Side-chain changes in a nanobody designed against a Vibrio harveyi group Gp13 family phage protein

Target sequence: MAVEFKAVDDSDLDLLLSDLRTADIAEINAMTTKSVRTAIKESLALSEWALCAYCDGDLLAVFGLSGQCILTGLASPWMIGTNSIYKHKKEFWKASVEVVEWMKSRCDHLENFVHTDHKSAIAWLMRLGFSFDNEIVDGRNGSKFMRFHLCAL

Starting nanobody sequence: QVQLVESGGGLVQAGGSLRLSCAASGYTVSTYTNGWFRQAPGKEREGVAAMRGSDGKTLYADSVKGRFTISRDKGKNTVYLQMDSLKPEDTATYYCAALQGGHALGGRYQWGQGTQVTVSS

Modelled complex:
Amino acid sequence: MAVEFKAVDDSDLDLLLSDLRTADIAEINAMTTKSVRTAIKESLALSEWALCAYCDGDLLAVFGLSGQCILTGLASPWMIGTNSIYKHKKEFWKASVEVVEWMKSRCDHLENFVHTDHKSAIAWLMRLGFSFDNEIVDGRNGSKFMRFHLCAL
Amino acid sequence: QVQLVESGGGLVQAGGSLRLSCAASGYTVSTYTNGWFRQAPGKEREGVAAMRGSDGKTLYADSVKGRFTISRDKGKNTVYLQMDSLKPEDTATYYCAALQGGHALGGRYQWGQGTQVTVSS
Repeated sequence: MAVEFKAVDDSDLDLLLSDLRTADIAEINAMTTKSVRTAIKESLALSEWALCAYCDGDLLAVFGLSGQCILTGLASPWMIGTNSIYKHKKEFWKASVEVVEWMKSRCDHLENFVHTDHKSAIAWLMRLGFSFDNEIVDGRNGSKFMRFHLCAL
Repeated sequence: QVQLVESGGGLVQAGGSLRLSCAASGYTVSTYTNGWFRQAPGKEREGVAAMRGSDGKTLYADSVKGRFTISRDKGKNTVYLQMDSLKPEDTATYYCAALQGGHALGGRYQWGQGTQVTVSS
């Protein structure tokens, strides 16, 4: 079944929080002292757009695009996933490619950071064609981050 | 959390120069996209200069090209804006900004409190 996209509401947020991937929680805590719920609500409020991804009634992810700068042409993609991704890996991959291609058509540069311990996210970003800097950046509590980026083709 | 503090603003005559500083604490400023923005009374905040994190390129608004230079000192966690050949239309509150984000957390700009630049005729 194909992934379906919809707008994010409070029930979607509750569902997301009930099944968040441990590595996503760890990344959020490495960046902020705010609660996970508060941090996600801020990401939604600051995004130009944000959507849920569902497959067969399972919430896979909430994702969006924020931090746009007209001067640099830069925007920052973000994605928070549930453990249901692992039940729908092929559908999730296909949707990921489509979303990245759509974002590239709207922005010159996509850039963000990923927690160095978030191995599945790093692998997923590499496979989508993102480049990674060699420089490692500090976060909270001794955490380390790598910048990833993609220029529009 | 990143905290940004601007300094170096003031009153200067047209044709003069000022150097703004933005001290960052929390995260290192060298690893995020950094920028300078300005806002004149009654106008929207506009981007003036940025240093793009992914490739280190500097970018400038057309109105300041050739007159303003953004730079950074990684050792001091400080970003600078050198402003030369200042004009009255450069009068504004100048803000530094840093893009903070993560794959699991939407990118957002962290803003300083601003420093006033006034250019008299």

The nanobody's CDR3 lies against target helix residues E27, I28, M31, E42 and S43 and pairs with the backbone of target M79 and F113. CDR1 and CDR2 meet a strand surface bearing target H109, E111 and R147. All structures and binding effects described here are computed, and none is measured. Numbering is sequential along each chain, and each variant is built on and compared with the incumbent, the best design so far.

L105F/G107P is predicted to bind more weakly than the starting design. In CDR3, F105 keeps the leucine's contacts with target M31 and A39, but P107 loses the glycine's backbone hydrogen bonds to target S66 and G67. Proline has no amide hydrogen to donate, which may contribute.

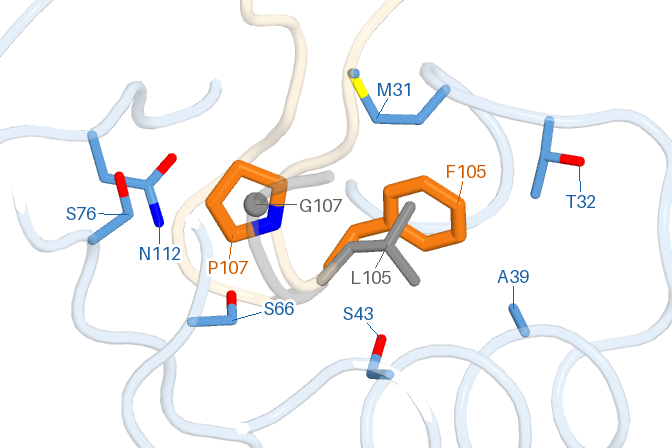
L105F/G107P near target M31, A39 and S66, with old side chains gray, new ones orange and target residues blue. The close-ups each come from a single predicted structure, whose polar contacts are dashed; a bond that most other predictions lack is treated as absent in the text.

G53S/L99P also gives weaker predicted binding. S53 in CDR2 hydrogen-bonds to target E111 and R147, while neighboring S54 loses its bond to E111. L99 only grazed the target, so any cost of proline there may lie in the shape of CDR3.

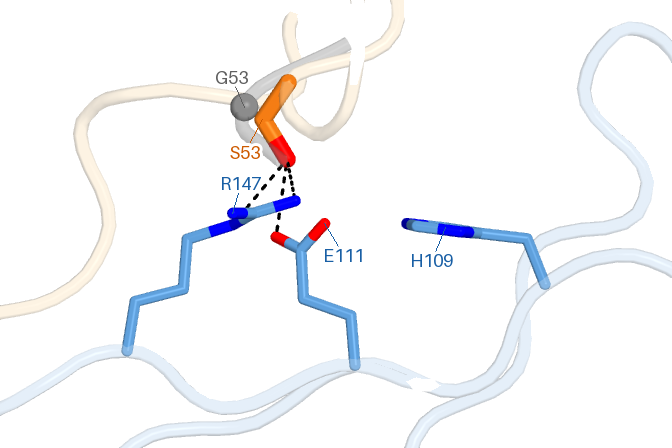
G53S with target H109, E111 and R147.

With S30T/Y109P, the modelled interface improves, and this variant becomes the incumbent. Neither new residue makes much contact, and P109 gives up the tyrosine's packing against target G67. The benefit may be indirect: binder T31 now hydrogen-bonds to target E135, R52 bonds to the backbone of target G73, and framework F37 meets target I70.

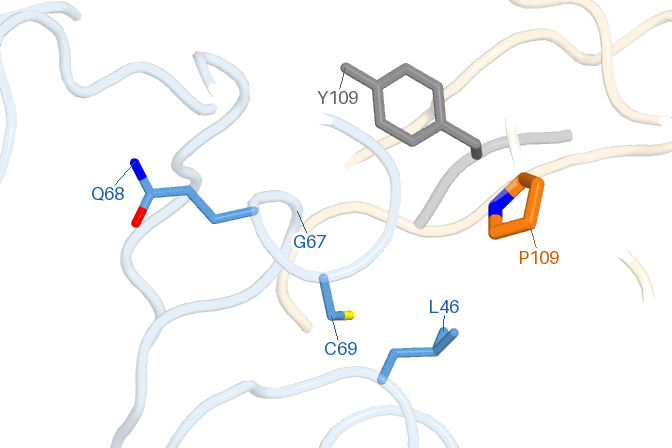
Y109P with target L46 and G67.

R52K/L105Y is predicted to bind much more weakly, and the pose shifts. Lysine loses the arginine's hydrogen bond to target G73. Y105 bonds to target E42 but leaves target I28 and I40, suggesting that a polar ring suits this hydrophobic patch poorly.

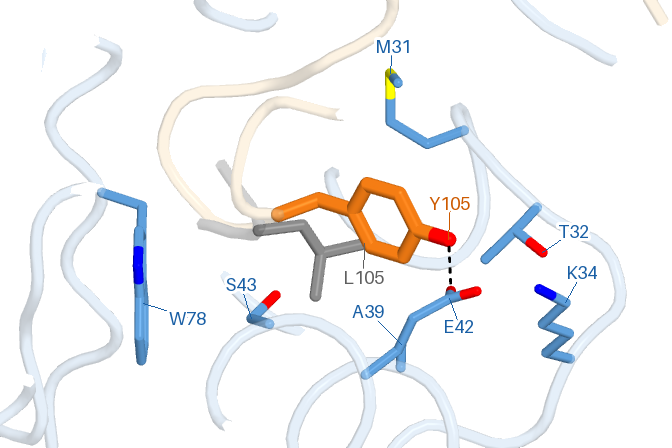
L105Y with target M31, A39 and E42.

For S54N/A104F, the modelled interface deteriorates sharply and no reliable pose emerges. S54 had hydrogen-bonded to target H109 and E111, while A104 sat against target E27 and I28. A phenyl ring may not fit the alanine's space, although either change could be responsible.

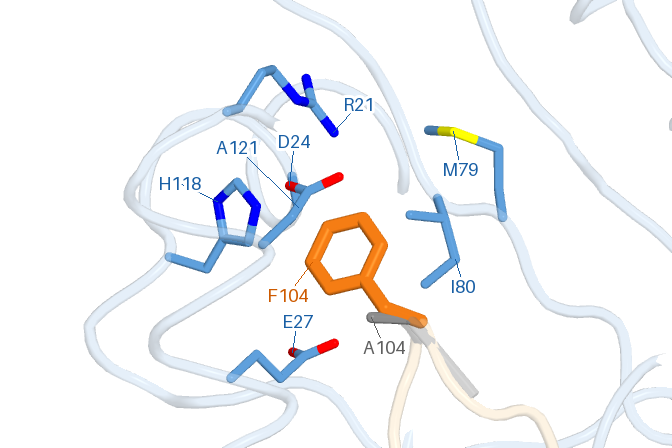
A104F with target D24, E27 and M79.

G106D/R108K is predicted to bind far more weakly, again without a dependable pose. G106 lay close to target S43, S66 and W78, where a charged side chain may be hard to accommodate. R108 had formed a salt bridge with target E42, which lysine could in principle retain.

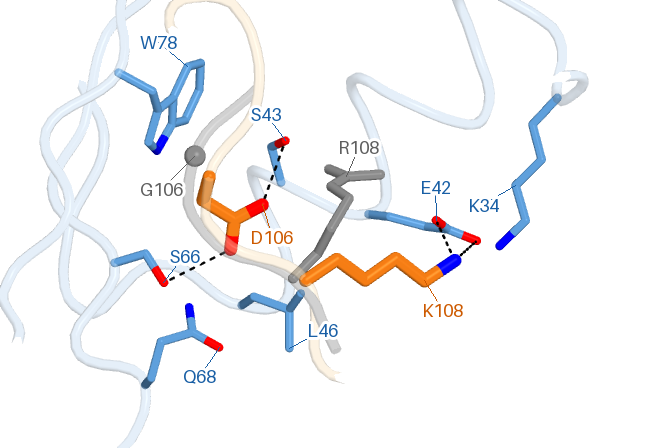
G106D/R108K with target E42, S43, S66 and W78.

G101D/L105V likewise has much weaker predicted binding and cannot be placed with confidence. Valine shortens a side chain that rested on target I28, M31, A39 and I40. Aspartate puts charge where glycine skirted the hydrophobic target residues M31, F113 and F145.

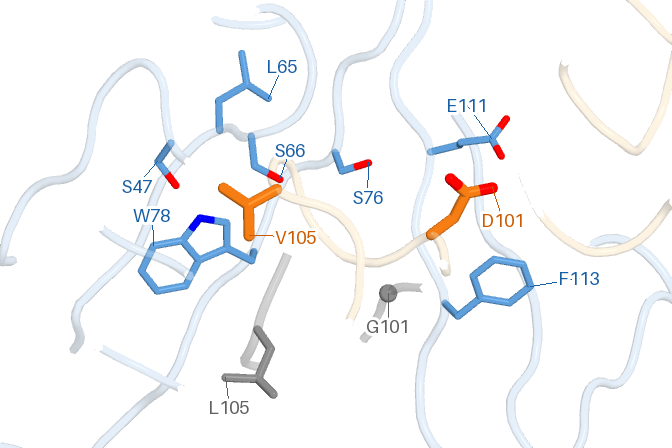
G101D/L105V laid onto the incumbent's pose, with target S76, W78 and F113.

T31P/Y32F/A104S makes the modelled interface deteriorate markedly. In CDR1, P31 loses the threonine's hydrogen bonds to target E135 and R147, and F32 no longer reaches target V137. S104 adds a hydrogen bond to target E27, which apparently does not compensate.

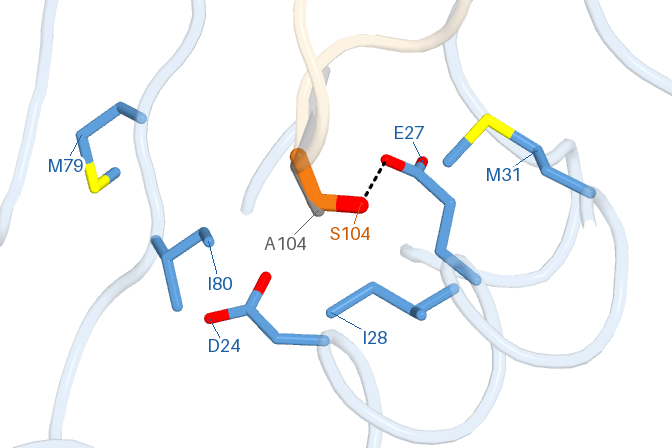
A104S with target D24, E27 and I28.

G101W/G102N is predicted to bind far more weakly. The new side chains do find partners, W101 against target L74, S76 and F113, and N102 against target E27, M31 and F145. However, binder T31, F37 and L59 all lose packing, so added bulk in CDR3 may unsettle the wider fit.

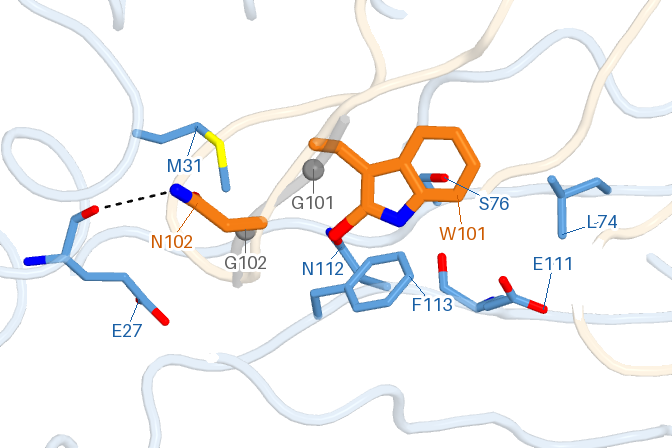
G101W/G102N with target E27, M31, L74 and F113.

With Y32E/G101L/A104F, the modelled interface deteriorates severely, leaving no credible pose. Glutamate replaces a ring that lay on target F113 and V137, and two small CDR3 residues grow. The recurrence of A104F in an unplaceable variant casts suspicion on it without isolating it.

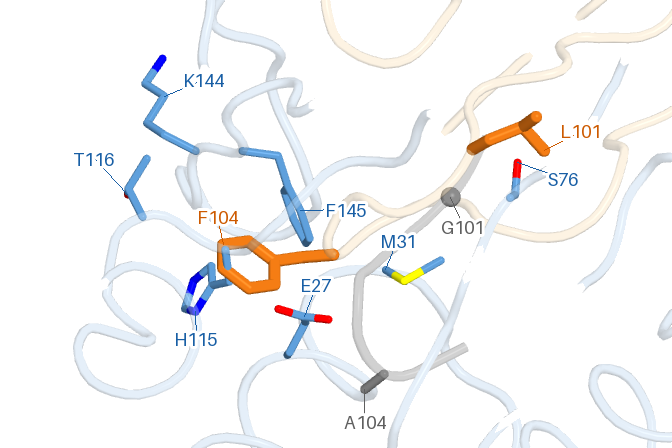
G101L/A104F laid onto the incumbent's pose, with target E27, M31 and F145.

T33W/G102L gives much weaker predicted binding. W33 extends the threonine's contact with target L74 to T72, and L102 settles against target E27, M31 and F145. As with G101W/G102N, local gains accompany losses at binder T31 and F37.

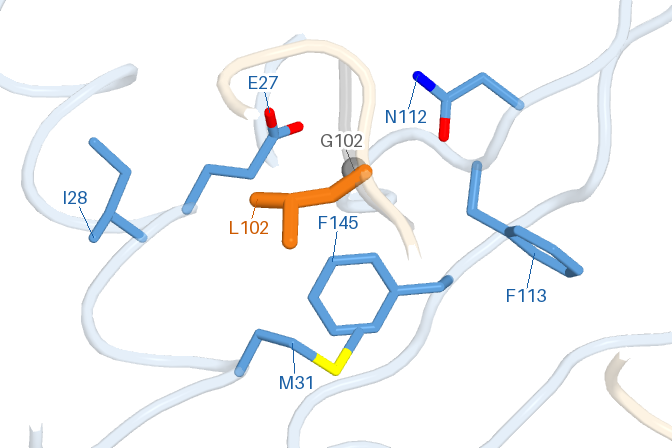
G102L with target E27, M31 and F145.

The modelled interface deteriorates with G53T/L59M. T53 gains a hydrogen bond to target R147, while methionine trades the leucine's contacts with target G73 and L74 for T72. Binder T31 separates from target E135 and V137, hinting that these CDR2 changes disturb CDR1.

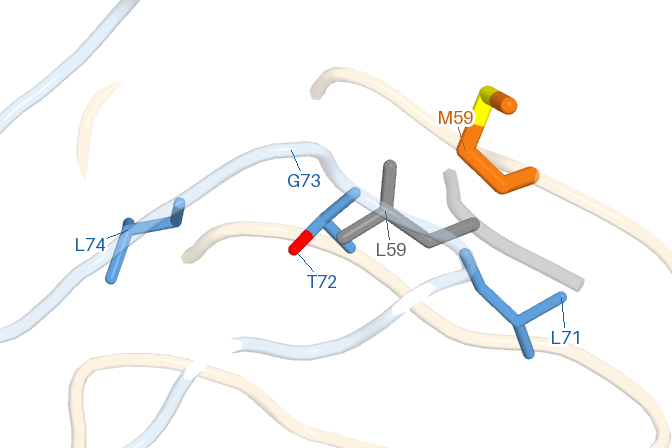
L59M with target L71, T72, G73 and L74.

T31N/G53L is predicted to bind more weakly. N31 hydrogen-bonds to target E111 but abandons the threonine's contacts with target E135, V137 and R147. L53 only brushes R147, and its side chain has no polar group to offer this charged surface.

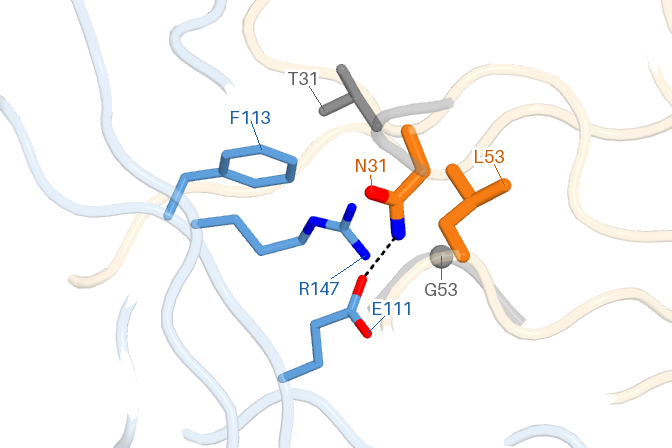
T31N/G53L with target E111, F113 and R147, the old binder laid onto the new pose.

L105V/G107I is predicted to bind more tightly and becomes the incumbent. V105 still covers target I28, M31 and A39. I107 keeps the backbone hydrogen bond to target S66, which proline lost, and adds packing against target S66 and S76. Since valine is tolerated here, G101D looks the likelier cause of the G101D/L105V result.

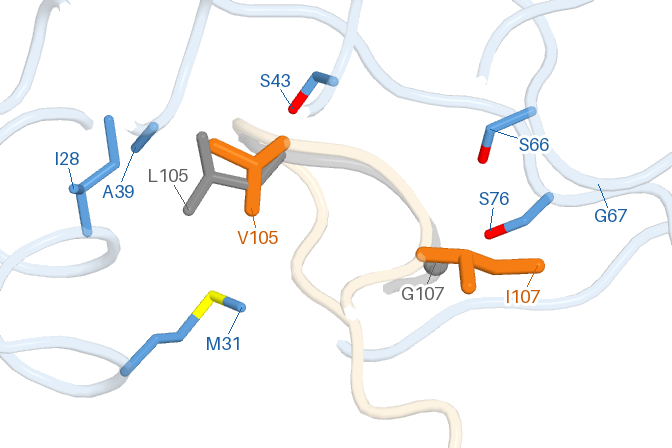
L105V/G107I with target I28, M31, S66 and S76.

H103G/V105L causes the modelled interface to deteriorate greatly. Glycine keeps the backbone pairing with target F113 but vacates the histidine's pocket among target M79, V114, A121 and W124. Leucine at 105 served in earlier incumbents, so the emptied pocket is the more probable cause.

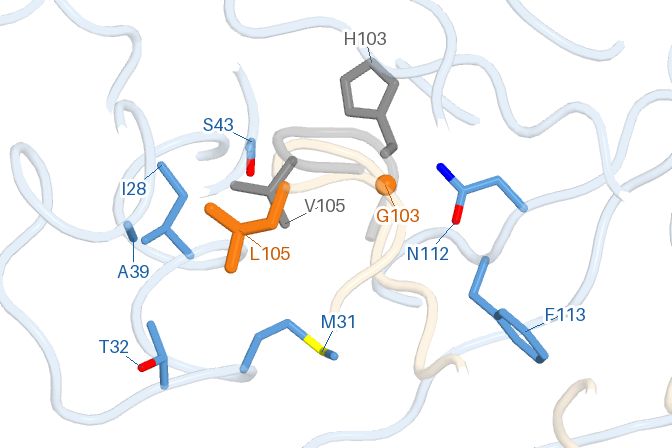
H103G/V105L with target I28, M31, N112 and F113.

G101R/G106D has far weaker predicted binding and no trustworthy pose. Both changes put charge in place of CDR3 glycines, including G106, whose backbone bonded to target S43. Positive charge at 101 appears no more welcome than negative, although G106D confounds the comparison.

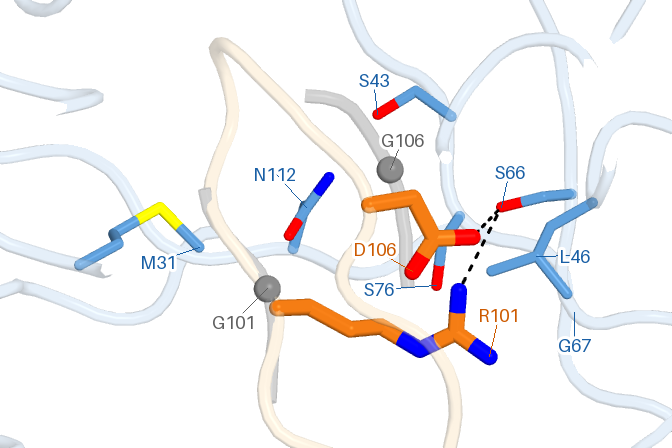
G101R/G106D with target M31, S43 and N112.

With G53S/S54T/R108K, the modelled interface improves, and the variant is carried forward. S53 hydrogen-bonds to target E111 and R147, while T54 keeps the serine's bonds to target H109 and E111 and adds packing on H149. K108 preserves the salt bridge to target E42 without the arginine's closeness to the like-charged target K34. In hindsight, L99P and G106D are the likelier liabilities in the earlier variants containing G53S and R108K.

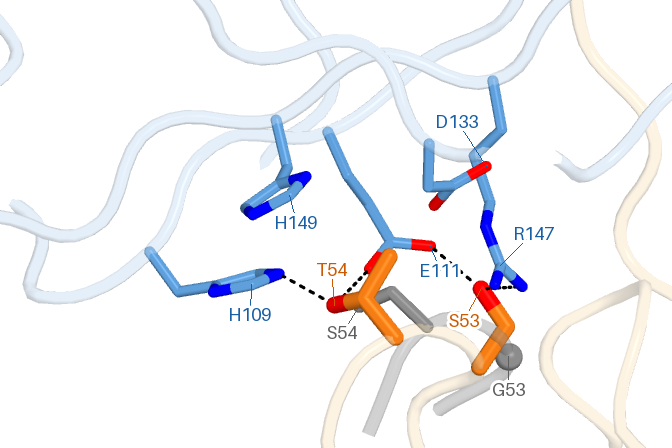
G53S/S54T with target H109, E111, R147 and H149.

H103F/A104N is predicted to bind much more weakly. F103 keeps the histidine's backbone bonds and reaches further, to target W78, W124 and L125, while N104 adds hydrogen bonds to target D24 and M79. These contacts do not explain the loss, though crowding or burial of the polar amide could.

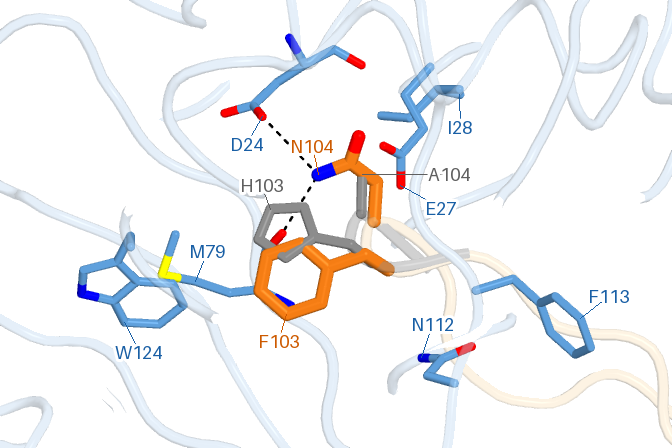
H103F/A104N with target D24, E27, M79 and W124.

The best design overall carries S30T/G53S/S54T/L105V/G107I/R108K/Y109P. It has a confidently modelled interface and is predicted to bind far more tightly than the starting nanobody.

Final sequence: QVQLVESGGGLVQAGGSLRLSCAASGYTVTTYTNGWFRQAPGKEREGVAAMRSTDGKTLYADSVKGRFTISRDKGKNTVYLQMDSLKPEDTATYYCAALQGGHAVGIKPQWGQGTQVTVSS

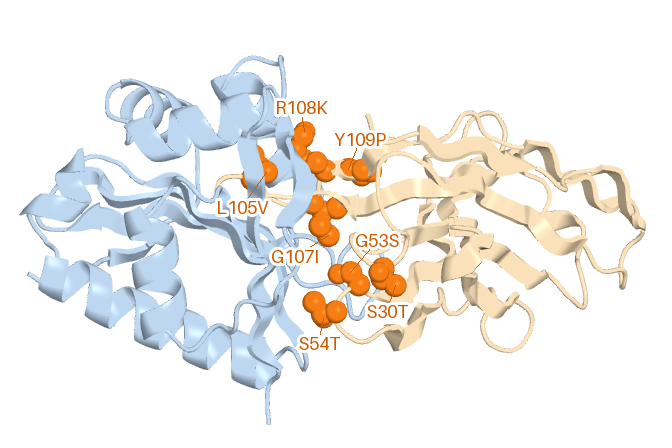
The final complex, with the target pale blue, the binder pale orange and side chains that differ from the start as orange spheres.

Because changes always came in groups, the preferences at single positions are inferences. The predictions favor a CDR3 anchored by H103, with its side chain among target M79, V114 and A121 and its backbone bonded to target E27, M79 and F113. Around it they favor glycine at binder positions 101, 102 and 106 and alanine at 104. An aliphatic residue at 105 suits target M31, isoleucine at 107 suits target S66 and S76, and a positive charge at 108 pairs with target E42.

On the strand surface, the predictions favor small hydroxyl-bearing residues at binder positions 31, 33, 53 and 54, facing target H109, E111, E135 and R147. They also favor retaining binder Y32 against target F113 and V137, R52 beside target G73 and D108, and L59 on target L74. They disfavor bulk or charge at the small CDR3 positions, aromatic rings at 105, proline where the backbone bonds to the target, and extra local contacts gained at the expense of the other loops.